Engineer: The target is the HPr domain-containing protein from a Planctomycetaceae bacterium.

Target sequence: MEPLPSTMFVKQETVCRRIVVVNMENGLHLVPCSRIAQTASKFECAIQITKDDNTVDAKNIFDLMTLNAVNGASLTIQAKGDGAEQLVAALVNLFDTNFAEE

Starting minibinder: SPPPPEEITDPDELIELFKRDGADPVVALLMRLSNAEAVEIIRRIADAVGLSEQTVERRVADAVRRVRARRAQ

Predicted starting complex, target first:
């Protein structure tokens, strides 16, 4: 079905989604939240992180802190807009490296 | 005497506010600051009050939820 639905146009052009897992004893505490917000703020596109049914703006450190993402939690990272793939890749890299300092 | 809460931006005054009145008034002020400034103050609060960063972070997160719930009404 070629939808006249606008969802086809939006999904095809702008949406990138990945699932990551928190692998840190203290979970997504202040430092990782700060790193996520700092990294996401380098991009103009919209970026959200979802845990269970709680979806937050990944550019806002306080929103991120309310996720209460503990060790082992699964998070969905979703970006929309120009640069979405690069932003999601940057965030996935933070999780893959357990927010190690570069 | 402490300054009005909505005008406090000095880290030492925010730490004293936290000690006196808890996380809620402090979080309302931190939400006006840059992420970097807020992180620094939260870490300084943990040092000053002798609590783990995890404990202070949990109190801050709970306070964020309360502050946002009040503003949404």
């Amino acid at each position: 079905m070629e939808p006249l639905p606008s969802t086809m146009f939006v999904k095809q052009e702008t949406v990138c989604r990945r699932i990551v897992v928190v692998n840190m004893e203290n979970g997504l505490h202040l430092v990782p939240c700060s790193r996520i917000a700092q990294t996401a703020s380098k991009f103009e596109c919209a970026i959200q992180i979802t845990k269970d049914d709680n979806t937050v703006d990944a550019k806002n450190i306080f929103d991120l802190m309310t996720l209460n993402a503990v060790n082992g939690a699964s998070l969905t990272i979703q970006a929309k807009g120009d640069g979405a793939e690069q932003l999601v890749a940057a965030l996935v890299n933070l999780f893959d490296t357990n927010f190690a300092e570069e | 005497s402490p300054p009005p809460p909505e005008e406090i931006t000095d880290p030492d005054e925010l730490i004293e506010l936290f000690k006196r009145d808890g996380a809620d008034p402090v979080v309302a002020l931190l939400m006006r600051l840059s992420n970097a400034e807020a992180v620094e103050i939260i870490r300084r609060i943990a040092d000053a009050v002798g609590l783990s960063e995890q404990t202070v972070e949990r109190r801050v997160a709970d306070a964020v939820r309360r502050v946002r719930a009040r503003r949404a009404q």

Analyst: All structures and outcomes here are model predictions, untested by experiment.

Engineer: The first round changes binder Glu57 to Val. In helix 4, the glutamate touches target His29, Leu30 and Met65 and hydrogen-bonds to Leu30's backbone.

Analyst: Predicted affinity is higher, making this the incumbent. Valine keeps only the Leu30 and Met65 contacts, but these greasy neighbors probably prefer it to a charge.

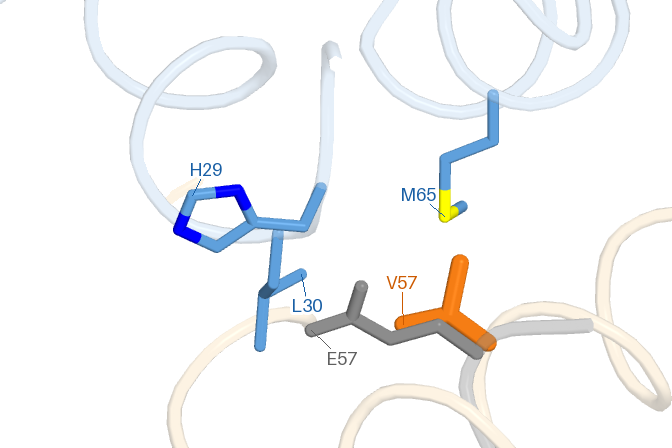
Glu57 to Val beside target His29, Leu30 and Met65, with old side chains gray, new ones orange and target residues blue. Dashes in these pictures mark polar contacts in a single prediction; the description keeps to bonds found in a majority of the models.

Engineer: Next come Met31 to Phe, Asn35 to Arg and Gln54 to His. Met31, in helix 2, meets target Phe62. Asn35, in helix 3, touches target Ile61 and bonds to Lys59's backbone, while Gln54 grazes target Asn26.

Analyst: The calculation strongly disfavors them. Phe31 keeps its partner, His54 has none, and Arg35 switches to target Ser34 and Gln38. Losing the backbone bond may hurt, though no edit is isolated.

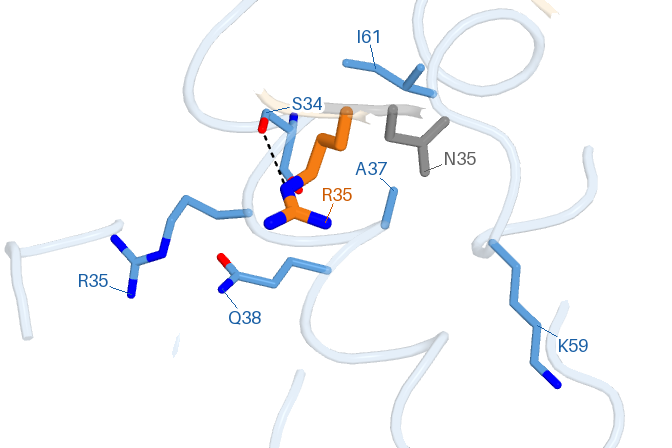
Asn35 to Arg near target Ser34, Gln38, Lys59 and Ile61.

Engineer: What about Asn35 to Gln, Arg43 to Lys and Arg65 to Phe? Arg43 lies against target Leu30, and Arg65 against target Thr66, bonding to its backbone.

Analyst: Predicted affinity is about the same, so the incumbent stays. Gln35 bonds to the target backbone at Lys59 and Ile61, Lys43 keeps its contact, and Phe65 only brushes Thr66. Gains and losses may cancel.

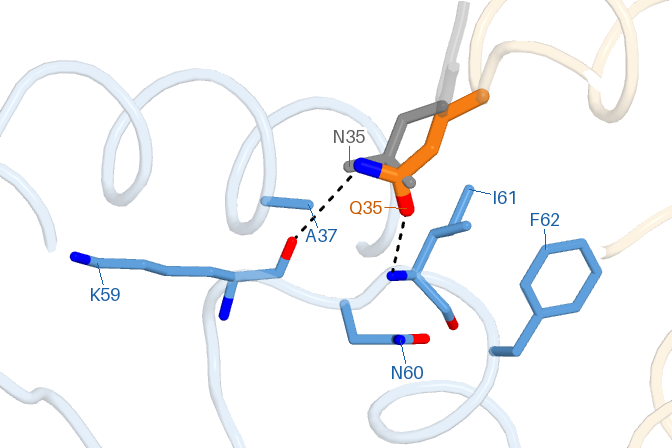
Asn35 to Gln near target Lys59, Asn60 and Ile61.

Engineer: And Leu30 to Gly, Asn35 to Gly and Val39 to Ile? Binder Leu30 rests on target Phe62, and Val39 on the target's own Leu30.

Analyst: Predicted affinity is far lower, with no reliable placement of the binder. The glycines remove contacting side chains and may loosen their helices.

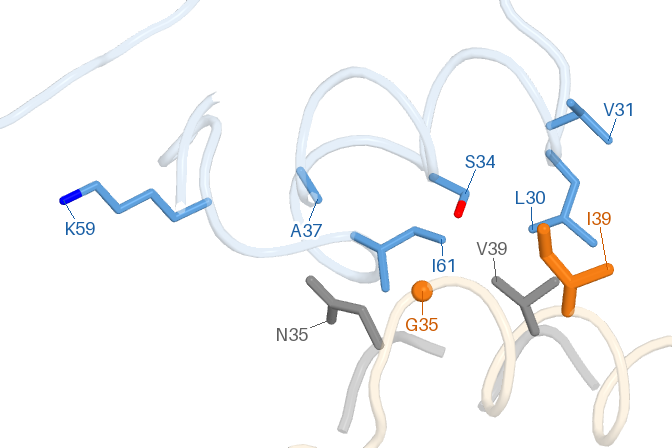
Val39 to Ile and Asn35 to Gly near target Leu30, Ser34 and Ile61.

Engineer: Take Ala61 to Gln with Arg68 to Lys. In helix 4, Ala61 touches target Met65 and Thr66, and Arg68 forms a salt bridge with target Asp63.

Analyst: The pair is heavily disfavored by the calculation. Lys68 keeps the bridge, while Gln61 bonds to Met65's backbone but leaves Thr66. Glutamine may be too bulky, or lysine a poorer partner.

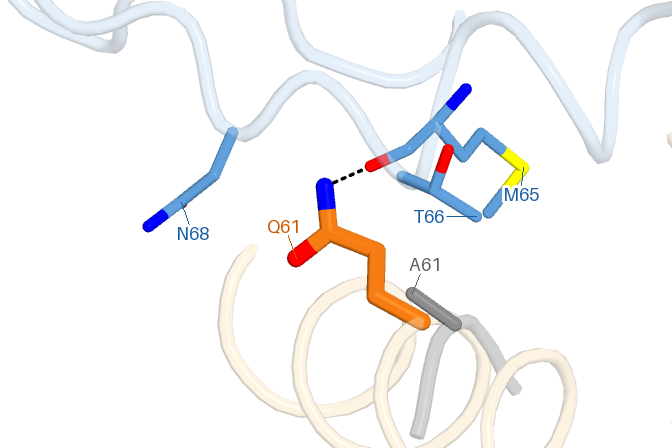
Ala61 to Gln beside target Met65 and Thr66.

Engineer: How about Ala38 to Val, Gln54 to Leu and Ala61 to Tyr? Ala38, in helix 3, sits against target Phe62.

Analyst: Predicted affinity is much lower, and the binding geometry becomes uncertain. Enlarging both contacting alanines plausibly crowds the interface.

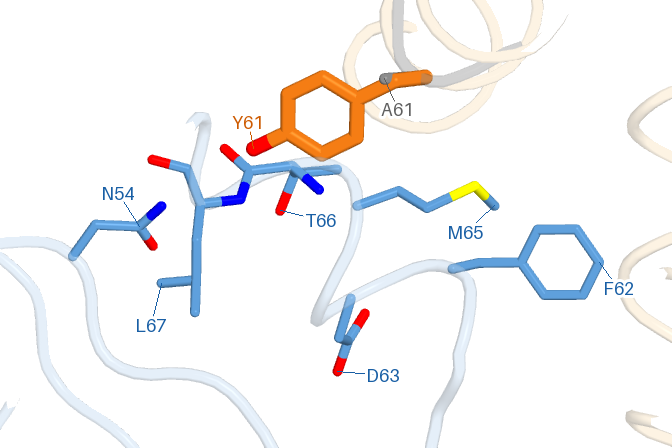
Ala61 to Tyr, overlaid on the earlier design's pose, near target Phe62, Met65 and Thr66.

Engineer: Now Arg43 to Phe, Gln54 to Met and Arg70 to Ala. The first touches target Leu30, the second skims Asn26, and the third has no lasting contact.

Analyst: The calculation favors this set, and it carries forward. Phe43 covers target Leu30 and Val31, Met54 settles against Asn26, and Ala70 stays free. Binder Asn35 gains a bond to target Ile61's backbone, Val39 shifts from Leu30 to Ile61, and Val57 reaches His29. Broader nonpolar contact may explain it, but the credit cannot be divided.

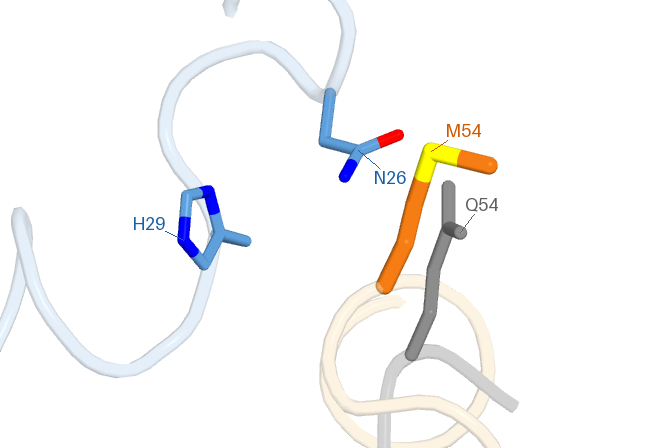
Gln54 to Met beside target Asn26 and His29.

Engineer: What does Ala38 to Ile do, given the alanine's contact with target Phe62?

Analyst: It makes predicted affinity far lower. Isoleucine reaches target Ile61 too, but binder Asn35, Val39 and Val57 lose their recent gains. Its bulk seems to shift the fit despite new contacts elsewhere.

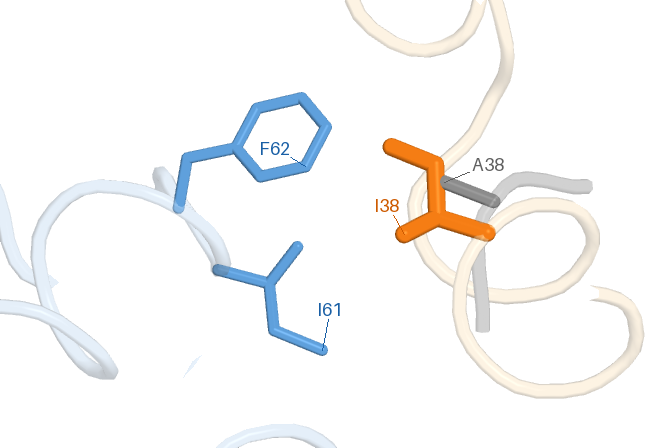
Ala38 to Ile beside target Ile61 and Phe62.

Engineer: Consider Leu30 to Val and Arg65 to Asn, whose original side chains meet target Phe62 and Thr66 respectively.

Analyst: They are strongly disfavored by the calculation, which finds no dependable arrangement. An earlier set tolerated replacing Arg65, so shortening binder Leu30 is the likelier cause, though unproven.

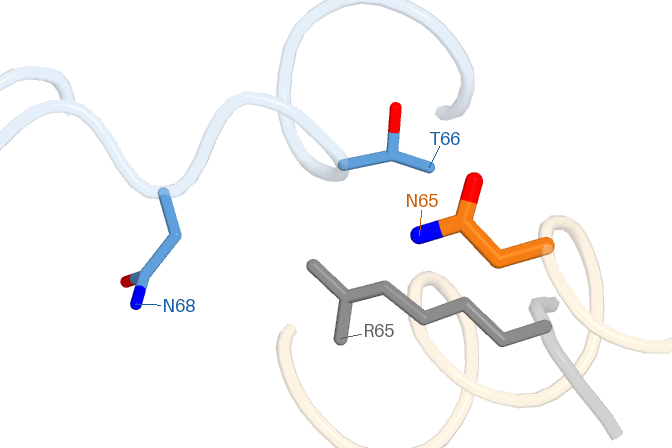
Arg65 to Asn near target Thr66 and Asn68.

Engineer: Then Val26 to Ala, in helix 2, where valine makes no steady target contact?

Analyst: Predicted affinity is higher, giving a new incumbent. Alanine makes no contact either, though binder Val39 regains target Leu30. The effect looks indirect, perhaps through alanine's preference for helices.

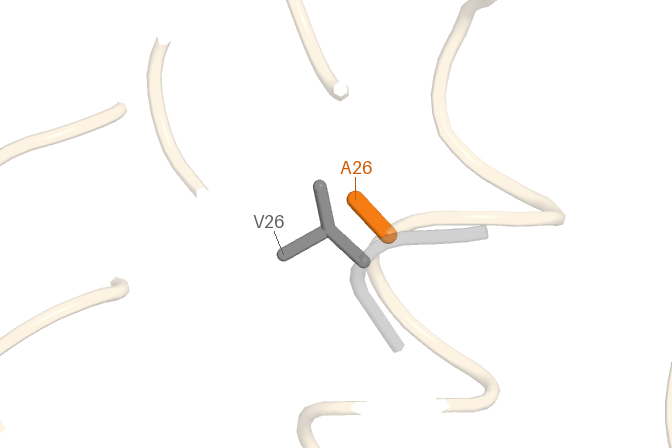
Val26 to Ala, with no target residue close enough to draw.

Engineer: Also in helix 2 are Leu29 to Val and Met31 to Leu. Only Met31 touches the target, at Phe62.

Analyst: The calculation disfavors them by a wide margin. Leu31 keeps that contact and Val29 has none. Binder Val39 loses target Ser34 and Ile61, while Ile42 trades Phe62 for Met65, suggesting disturbed packing between the binder's helices.

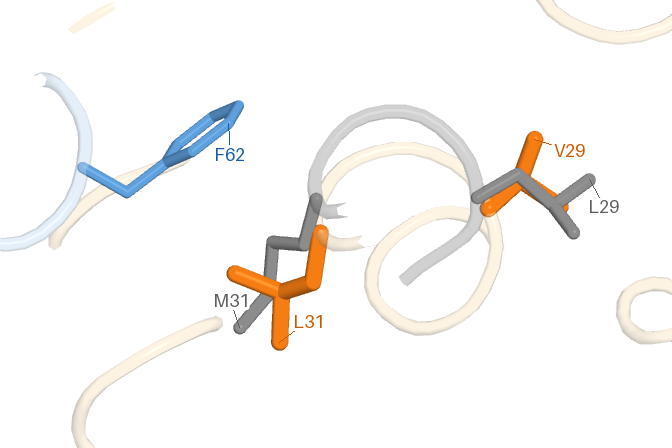
Met31 to Leu and Leu29 to Val, with target Phe62.

Engineer: What of Met54 to Leu and Val57 to Met? Met54 contacts target Asn26, and Val57 contacts His29, Leu30 and Met65.

Analyst: Together they are favored by the calculation and join the incumbent. Both keep their partners, binder Glu53 gains a bond to target Leu30's backbone, and Ile42 moves from Phe62 to Met65. Flexible methionine may fill position 57 better, but Leu54 could also contribute.

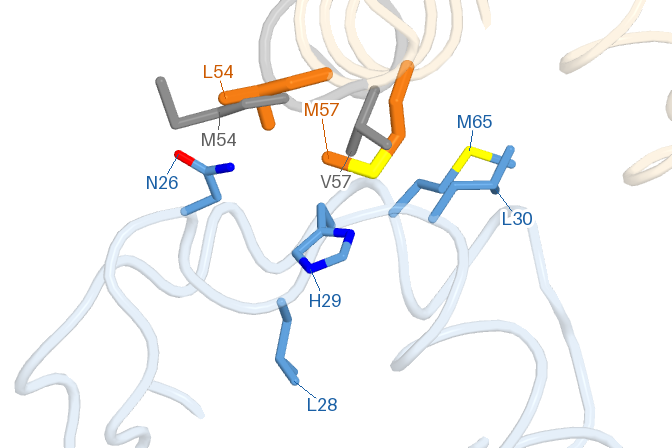
Val57 to Met and Met54 to Leu near target Asn26, His29, Leu30 and Met65.

Engineer: Arg58 in helix 4 hydrogen-bonds to target Asn68. What happens with Arg58 to Thr?

Analyst: Predicted affinity is essentially unchanged, and the incumbent stands. Threonine loses the bond, which may be worth little in competition with water.

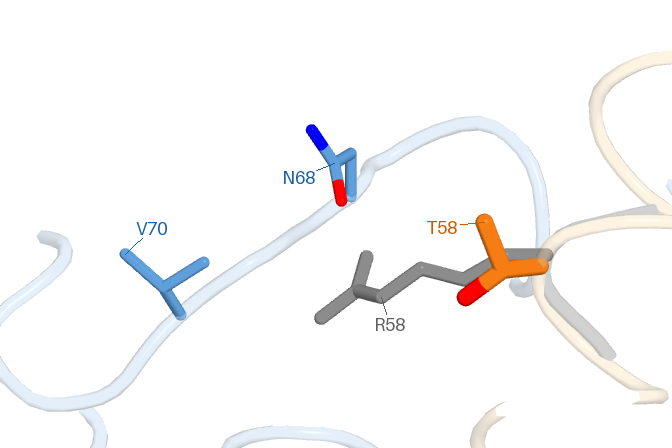
Arg58 to Thr near target Asn68 and Val70.

Engineer: And Glu53 to Tyr? This helix 4 glutamate touches target His29 and Leu30, bonding to the histidine and the leucine's backbone.

Analyst: That gives lower predicted affinity. Tyrosine holds no stable contact, probably because its ring cannot reproduce the carboxylate's hydrogen bonds.

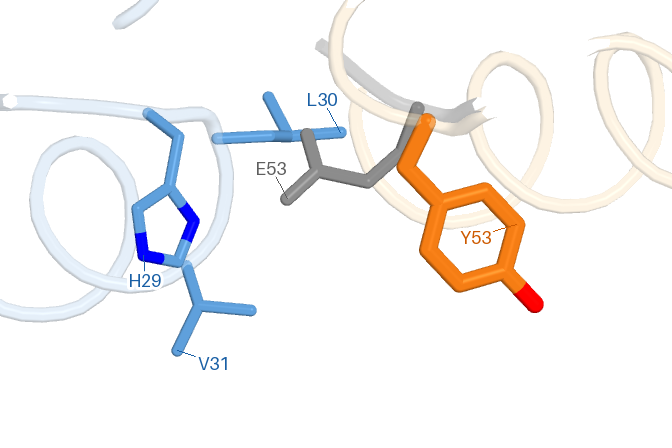
Glu53 to Tyr near target His29, Leu30 and Val31.

Engineer: How does Arg68 to Met fare, at the salt bridge with target Asp63?

Analyst: The calculation disfavors it. Methionine hardly reaches Asp63, and binder Ala61 loses target Thr66. The charge pair probably helps seat helix 4.

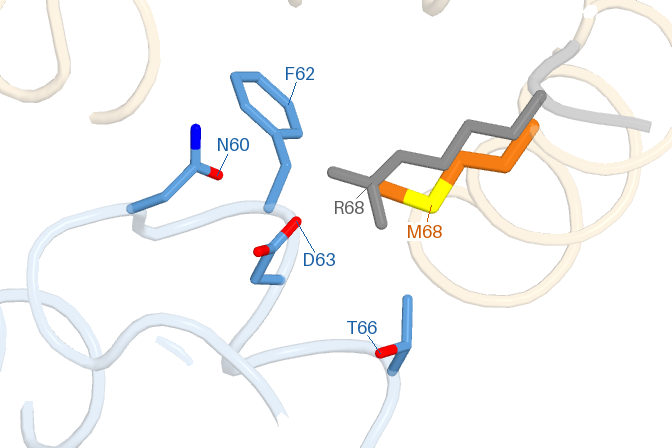
Arg68 to Met near target Asn60, Asp63 and Thr66.

Engineer: What about Ala38 to Val alone, against target Phe62?

Analyst: Predicted affinity is lower, though less drastically than with isoleucine. Valine also adds contact with target Ile61, so this space apparently suits something smaller and unbranched.

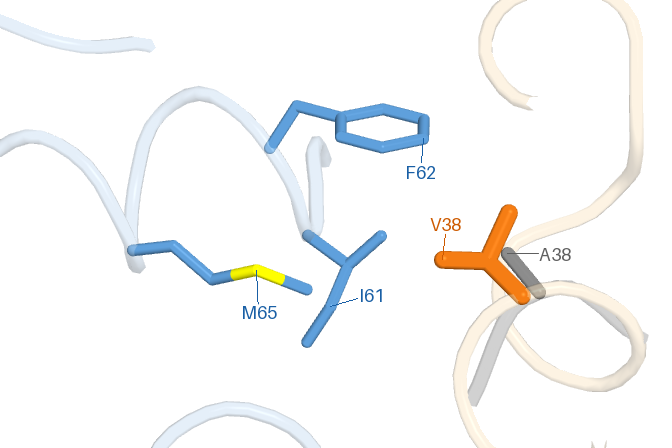
Ala38 to Val near target Ile61, Phe62 and Met65.

Engineer: Which design is best overall, and what does this target want?

Analyst: The incumbent carries Val26 to Ala, Arg43 to Phe, Gln54 to Leu, Glu57 to Met and Arg70 to Ala. Its predicted affinity is far higher than the starting design's, with a confidently modelled interface.

Final sequence: SPPPPEEITDPDELIELFKRDGADPAVALLMRLSNAEAVEIIFRIADAVGLSELTVMRRVADAVRRVRAARAQ

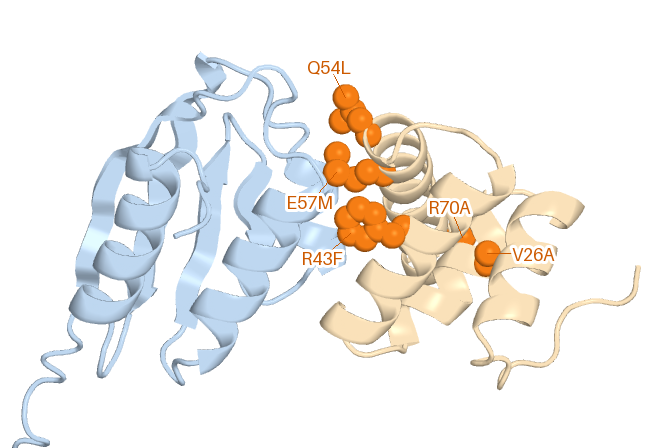
The final complex, with target pale blue, binder pale orange and changed side chains as orange spheres.

Analyst: The predictions favor nonpolar cover for target Leu30, Val31, Ile61, Phe62 and Met65. Binder Leu30, Met31, Val60 and Val64 surround Phe62, while Val39, Ile42, Phe43 and Met57 cover target Leu30. Small residues suit binder position 38 and, indirectly, 26, and probably 61, although that was never edited alone.

They also favor polar anchors: binder Glu53 at target His29 and Leu30's backbone, Arg68 at target Asp63, and probably an amide at 35 for the backbone of target Lys59 and Ile61. Binder Arg58 appears dispensable. Avoid enlarging Ala38 or swapping the charged anchors for greasy residues, and be wary of shortening binder Leu30 or disturbing Leu29 and Met31.